The binder covers a mostly helical surface of its target, the nucleotidyl transferase AbiEii toxin of a type IV toxin–antitoxin system from Microbacteriaceae. Tyrosine, methionine and valine side chains offer nonpolar surface there, among asparagines and several positively charged residues. An 81-residue minibinder lays two helices across this patch. Nothing here is measured in a lab: every structure and outcome is a computed prediction.

Target sequence: MTPRQEASWHGIIAVARRVPSGWCLVGGQMVQLWCWEREVAPVRPTDDGDAVLDIRAHPDIMMQFTRALVDSGFEPDGQDWQGHQHRWVNQDHGQIDILLPEGIGERAKRVGVRGGTTLETPGAQNVLHRAQPFEVSLERQNARIFRPTLQGALIAKAYAYGLVNDPLRLRHIQDFAVLSSMIRISDRVADGLERKERNKLYMAYSAAITEPLALSVDDGNGLRRLATAMAWKA

Starting binder: NAEELEKLKEELEKEFEKIFEVLEDEFDRLMDELDDNDGDDDDDKEKLEDEIEAVAEIYTAVARIYDAIMEALKEEIERQQ

Here is the predicted structure of the unmutated complex.
């Protein structure tokens, strides 16, 4: 890992030790955890941590998480014109972005320790419903970090692909292909899907099978396994 | 100039968002129709599956065009600055 990647991992571990539940790791670090667990080589580096906060189940989580960020040496990296302090950085150039589910209501305690709020993102609640504890160790530091099931990870990337204003949409399709490449029958990726989740998965799959960077992952075999599990016409 | 290009970029974003919404709504409608096909003949199911595939392919193609346009605009805005 590069120094920046290492700083981001140490940061997320430090926060996890202070706030052991109420949030879930997403984004590139979540993909990296799955790659490590399944012994798959990541196809791209990741420099930052991304966390979704389970504010519906943990009403105080925004304050708790941002307090833990400050106590871990992080400060907001600016604020957007709507008052969002989603990106947090430390002096070692570690970066942690925080996100909320959509539709959390007017009474949600969405203001953090530095007075800002953060971005809502589609699919965050779908991921939180599938959050599982995972033990992470780095250089003799350990923490329990929640990450989604493999199904949840696929759903997260499928929703991210649908964010038309995201300049990194192809990264999500590449990550989708990487996650697909590690599918096992025991992952039950087709079980218990809501209609909207299935539809997002199909749309991401459809994009992936026509994208050279995604097709190069495991020669497309993971995408074919996904289609088989979903009983989609291939 | 860069200011005019920024305004054009914003207008295109709004128009493409409308296009993606239409395609997503049609995709969702077809998927719902497929779900409601409760044992009808295989020809009707295959027709729905073909339509779903076509809409998804159109969405993918439009998304690629949009991404290419946005990248070209970003580069020209940077050149103007």
């Amino acid at each position: 890992m590069t120094p920046r990647q290492e700083a981001s991992w140490h940061g997320i571990i430090a926060v996890a030790r202070r706030v052991p539940s109420g949030w879930c790791l997403v984004g590139g670090q979540m993909v990296q955890l799955w790659c490590w667990e399944r012994e798959v080589a990541p196809v791209r580096p990741t420099d930052d941590g991304d966390a979704v906060l389970d504010i519906r189940a943990h009403p105080d989580i925004m304050m708790q998480f941002t307090r833990a960020l400050v106590d871990s040496g992080f400060e907001p990296d600016g604020q957007d014109w709507q008052g969002h302090q989603h990106r947090w950085v430390n002096q070692d150039h570690g970066q942690i972005d925080i996100l909320l589910p959509e539709g959390i209501g007017e009474r949600a305690k969405r203001v953090g320790v530095r007075g800002g709020t953060t971005l809502e993102t589609p699919g965050a609640q779908n991921v939180l419903h599938r959050a599982q504890p995972f033990e992470v160790s780095l250089e003799r530091q350990n923490a329990r970090i929640f990450r989604p099931t493999l199904q949840g990870a696929l759903i997260a990337k499928a929703y991210a692909y649908g964010l038309v204003n995201d300049p990194l949409r192809l990264r999500h399709i590449q990550d989708f292909a990487v996650l697909s490449s590690m599918i096992r029958i025991s992952d039950r990726v087709a079980d218990g899907l809501e209609r909207k989740e299935r539809n997002k998965l199909y749309m991401a799959y459809s994009a992936a099978i026509t994208e050279p960077l995604a097709l190069s992952v495991d020669d497309g075999n993971g995408l074919r396994r996904l289609a088989t599990a979903m009983a989609w016409k291939a | 100039n860069a200011e005019e290009l920024e305004k054009l970029k914003e207008e295109l974003e709004k128009e493409f968002e409308k296009i993606f919404e239409v395609l997503e709504d049609e995709f969702d409608r077809l998927m719902d129709e497929l779900d409601d096909n409760d044992g009808d003949d295989d020809d009707d199911k295959e027709k729905l599956e073909d339509e779903i595939e076509a809409v998804a392919e159109i969405y993918t193609a439009v998304a690629r065009i949009y991404d290419a346009i946005m990248e070209a605009l970003k580069e020209e805005i940077e050149r103007q600055q």

Residues numbered up to 81 belong to the binder, and all higher numbers to the target. Each round makes one mutation in the incumbent, the best design so far, and compares the two.

Following p.Glu24Gln in the first round, the complex is predicted to be far less stable. Glu24, on helix 1, only grazes the target's Lys200, yet with glutamine there the binder has no reliable placement. So faint a contact hardly explains the loss, though the negative charge may matter beside a lysine. The starting design stays.

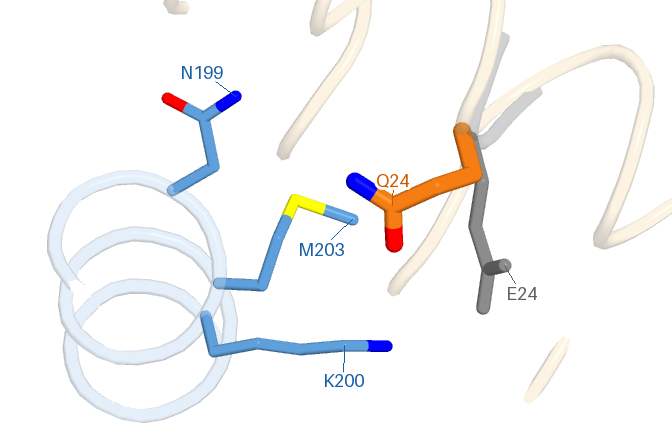
Close-up of p.Glu24Gln, with the old side chain in gray, the new one in orange, and target residues Asn199, Lys200 and Met203 in blue. Here and below, any dashes link polar atoms that lie close in one sampled model; some don't hold up in repeat predictions, and the text doesn't count them.

Between the incumbent and the p.Phe27His variant, the better predicted binder is the incumbent, by a wide margin. Phe27, on helix 1, rests against the target's Asn199, Tyr202 and Met203, while the variant finds no convincing position. Histidine's smaller, more polar ring is probably a poor partner for this largely nonpolar spot.

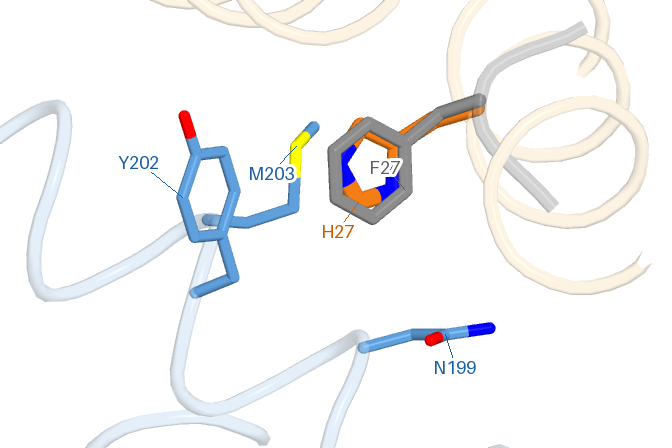
Position 27 in p.Phe27His, beside target residues Asn199, Tyr202 and Met203.

Round three sets p.Glu57Gln against the incumbent, and predicted binding is stronger. Glu57, on helix 2, only brushes the target's Ser206, whereas glutamine hydrogen-bonds to both its side chain and its backbone. An amide can donate hydrogen bonds, which a charged carboxylate cannot, and that may explain the gain. This variant becomes the incumbent.

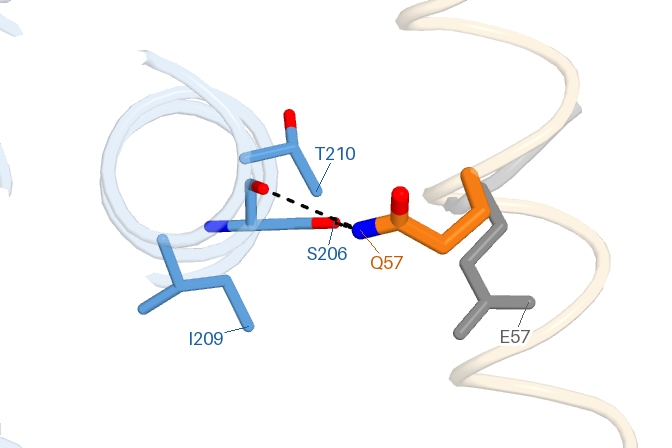
The p.Glu57Gln site with the target's Ser206, Ile209 and Thr210.

With p.Phe27Ser, the modelled complex is less stable. Serine hydrogen-bonds to Asn199 but gives up the ring's packing. The binder also loses the salt bridge from Asp35 to Arg198 and both bonds from Gln57 to Ser206. One small polar contact apparently cannot replace a broad nonpolar one, and Phe27 stays.

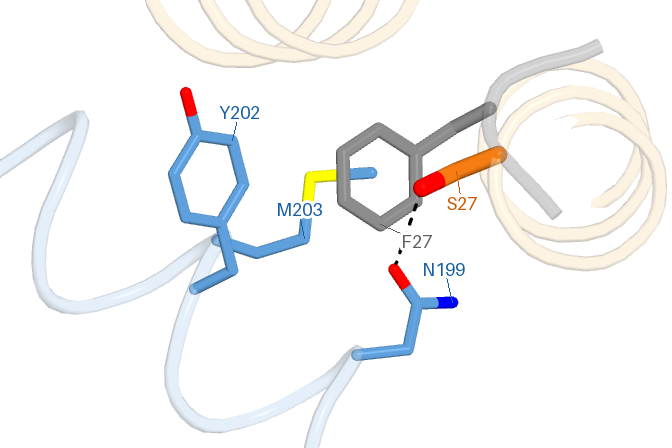
Close-up of p.Phe27Ser near target residues Asn199, Tyr202 and Met203.

Of the p.Asp28Asn variant and the incumbent, the incumbent is expected to bind far better. Asp28, on helix 1, hydrogen-bonds to the target's Asn199; with asparagine, the binder's placement becomes uncertain. The two side chains are similar in shape, so the charge, or having two oxygens to accept bonds, probably matters.

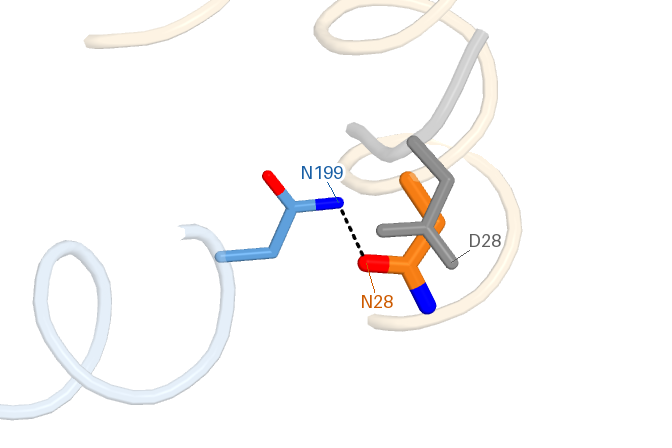
The p.Asp28Asn site and the target's Asn199.

Compared with the incumbent, p.Tyr59Leu gives weaker predicted binding. Tyr59, on helix 2, lies against both Tyr161 and Met203, but leucine reaches only Met203. The binder's Met31 and Ala56 pick up packing on Arg198 and Met203 respectively, while Gln57 loses its bond to the Ser206 backbone. The longer aromatic side chain seems better at spanning this site, so it is retained.

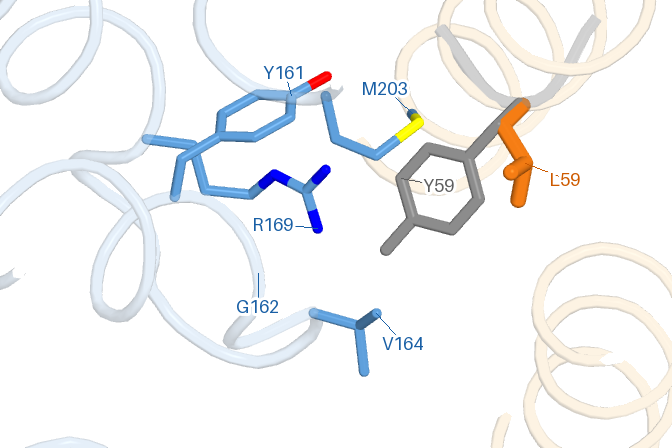
Position 59 in p.Tyr59Leu, with target residues including Tyr161 and Met203.

After p.Glu49Met, the complex is computed to be less stable. Glu49, on helix 2, sits against the target's Lys233, which methionine scarcely reaches, and the bond from Gln57 to the Ser206 backbone disappears. An acid is plausibly the better neighbor for lysine, even without a salt bridge. The mutation is dropped.

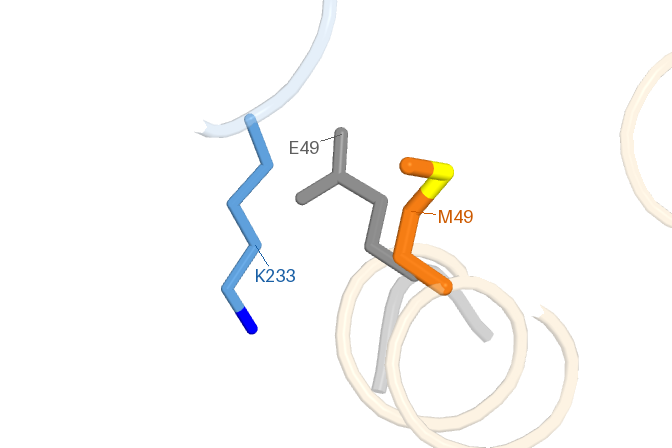
Close-up of p.Glu49Met beside the target's Lys233.

In round eight the choice is between p.Phe20Tyr and the incumbent, and the predicted better binder is the incumbent. Either ring at this helix 1 position packs against Val164. Tyrosine adds a hydrogen bond to Arg169, but the binder's Asp67 loses its salt bridge to that same arginine. The new bond may therefore come at the price of a more valuable one.

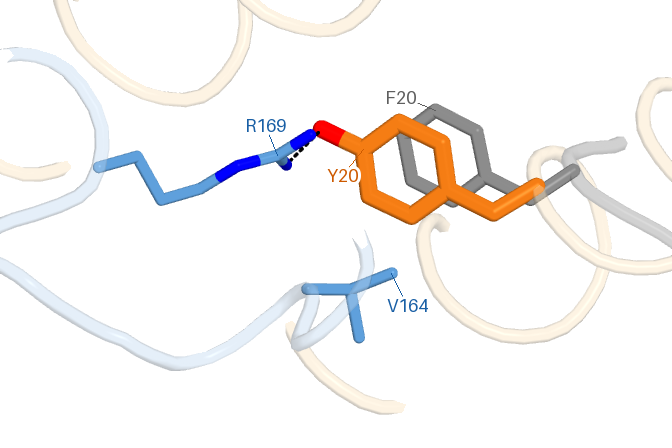
The p.Phe20Tyr site with target residues Val164 and Arg169.

For p.Phe27Asp versus the incumbent, predicted binding is much weaker. The packing on Asn199, Tyr202 and Met203 gives way to a complex with no dependable arrangement. Aspartate is short and charged, and burying it against tyrosine and methionine would probably cost more in lost hydration than it returns. The incumbent stands.

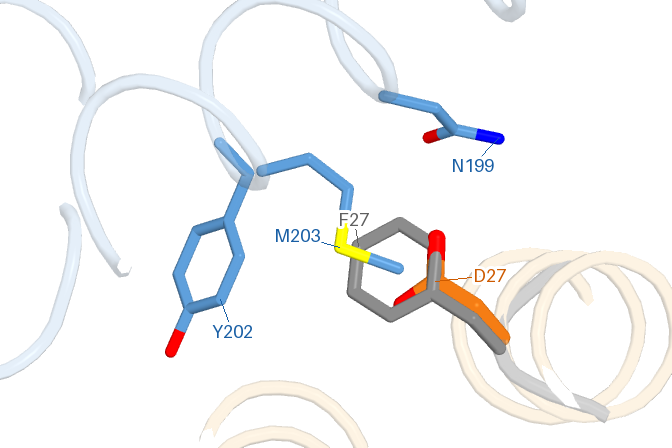
The p.Phe27Asp variant laid onto the earlier design's pose, with the target's Asn199, Tyr202 and Met203.

Following p.Phe27Ile, the predicted complex is less stable. Isoleucine keeps only Met203 of the ring's partners. Ala56 gains packing on Met203, and Tyr66 loses its hydrogen bond to Asn165. Taken with histidine, serine and aspartate, this suggests that position 27 needs breadth as well as nonpolar character. Phenylalanine remains.

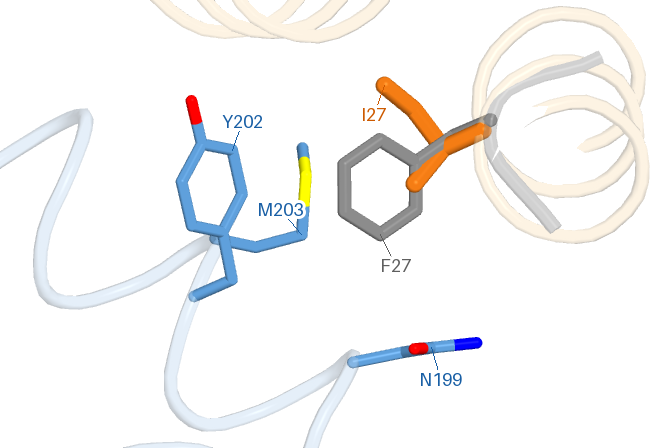
Position 27 in p.Phe27Ile, next to target residues Asn199, Tyr202 and Met203.

Between p.Met31Lys and the incumbent, the incumbent is by far the better predicted binder. Met31, on helix 1, nestles against Asn199 and Tyr202, whereas the lysine variant cannot be placed with confidence. Lysine brings a positive charge into a packed site near the target's Arg198, so both burial and repulsion may count against it.

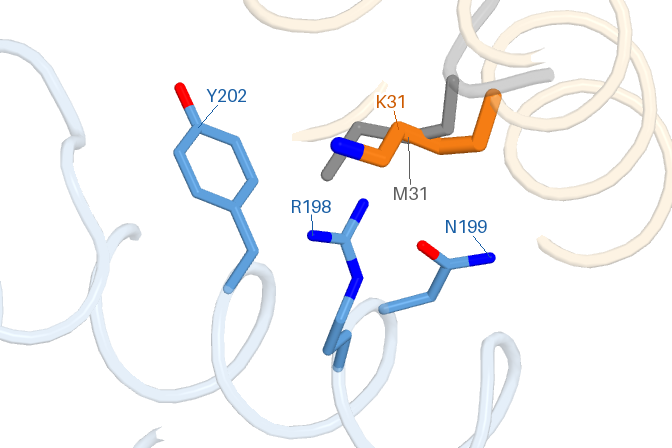
Close-up of p.Met31Lys with the target's Arg198, Asn199 and Tyr202.

Set against the incumbent, p.Glu13Tyr is predicted to bind more strongly. Glu13, on helix 1, makes only glancing contact with Asn165, while tyrosine lies across both Val164 and Asn165. Tyr66 loses its hydrogen bond to Asn165, but the added packing on this target loop appears to outweigh that. The variant takes over as incumbent.

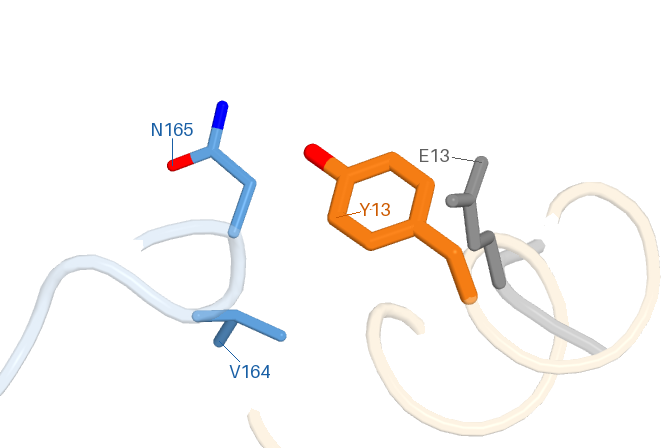
The p.Glu13Tyr site beside target residues Val164 and Asn165.

With p.Phe20Leu, the modelled complex is more stable. Leucine packs against Val164 just as phenylalanine does, and the binder's Glu24 now forms a salt bridge with Lys200. A smaller side chain may let helix 1 settle more favorably, a reading consistent with the poorer showing of tyrosine here. Leu20 joins Tyr13 and Gln57 in the incumbent.

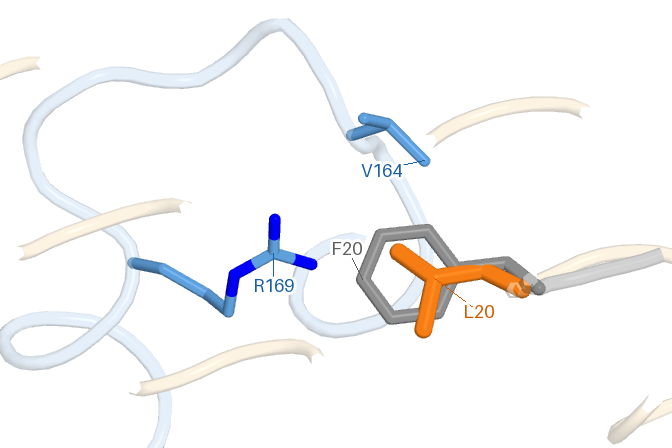
Position 20 in p.Phe20Leu, with the target's Val164 and Arg169.

Of the incumbent and the p.Ala63Asp variant, the incumbent is expected to bind much better. Ala63, on helix 2, lightly touches Tyr161 and Arg169; with aspartate, no trustworthy pose emerges. Although an acid could pair with arginine, there may be too little room or water here for a carboxylate.

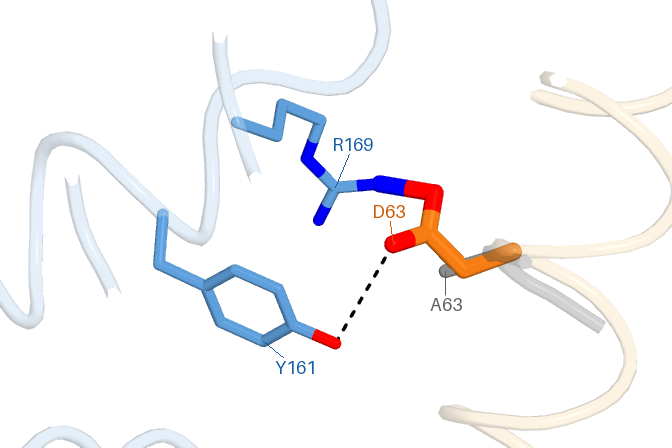
Close-up of p.Ala63Asp near target residues Tyr161 and Arg169.

Next, p.Asp40Gly meets the incumbent, and predicted binding is about equivalent. Neither residue at this loop position holds a steady contact with the target, which fits the outcome. Ala63 gains packing on Arg169 without evident benefit, and the mutation is not kept.

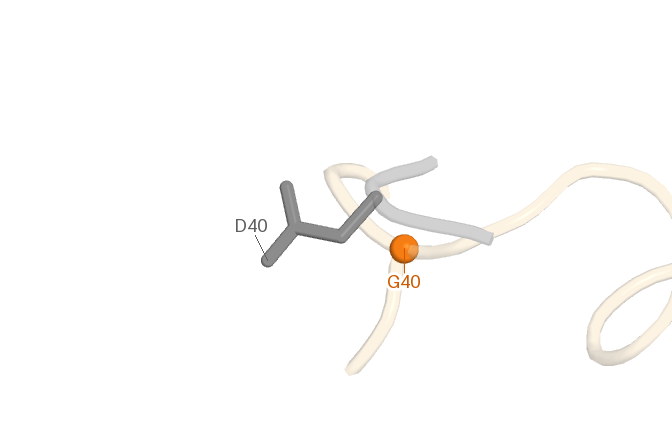
The p.Asp40Gly site, with no target residue close enough to be drawn.

After p.Thr60His, the complex is predicted to be about equally stable. Thr60, on helix 2, packs against Ala207. Histidine extends that packing to Tyr161, Met203 and Ser206, and hydrogen-bonds to Tyr161, Ser206 and the backbone of Met203 and Ala207. However, Met31 and Ala56 lose their packing on Tyr202, and Arg64 loses its bond to the Ala207 backbone. Gains and losses seem to cancel, and the incumbent stays.

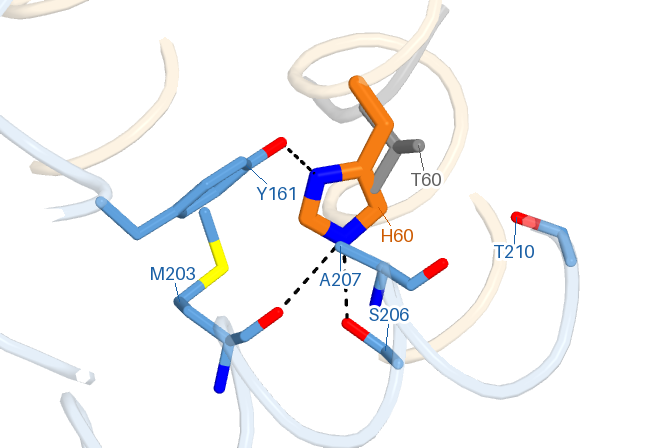
Position 60 in p.Thr60His, with the target's Tyr161, Met203, Ser206, Ala207 and Thr210.

The best design overall carries p.Glu13Tyr, p.Phe20Leu and p.Glu57Gln. Its interface is modelled with confidence, and it is predicted to bind far better than the starting design.

Final binder: NAEELEKLKEELYKEFEKILEVLEDEFDRLMDELDDNDGDDDDDKEKLEDEIEAVAQIYTAVARIYDAIMEALKEEIERQQ

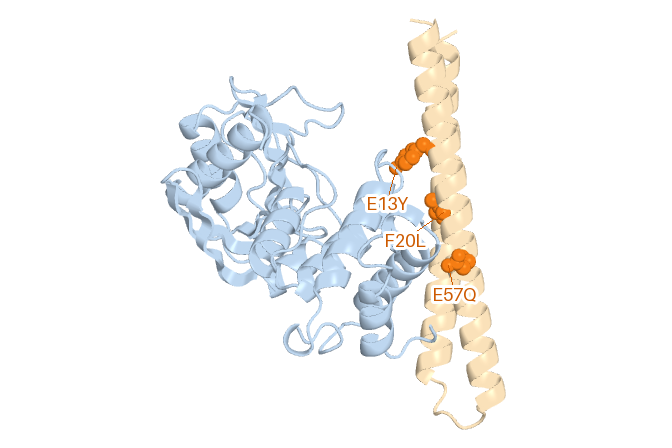
The whole final complex, with the target in pale blue, the binder in pale orange, and the side chains that differ from the start as orange spheres.

Against this target, the predictions favor a nonpolar center: phenylalanine at binder position 27, methionine at 31 and tyrosine at 59, together covering the target's Tyr161, Asn199, Tyr202 and Met203. At the Val164 loop, they favor tyrosine at 13 and leucine, rather than a ring, at 20. Position 57 does better with an amide than an acid, although its bonds to Ser206 are not evident in the final model.

Around that center, the predictions favor keeping acids at 24, 28 and 49, facing Lys200, Asn199 and Lys233. The final model also pairs the binder's Asp32 and Asp35 with Arg195, Asp35 with Arg198, Glu46 and Asp50 with Lys233, Asp67 with Arg169, and Arg64 with Glu211, though none of these binder positions is tested by mutation. The predictions argue against smaller or polar side chains at 27, lysine at 31, aspartate in place of the small Ala63, and new contacts that come at the expense of existing ones.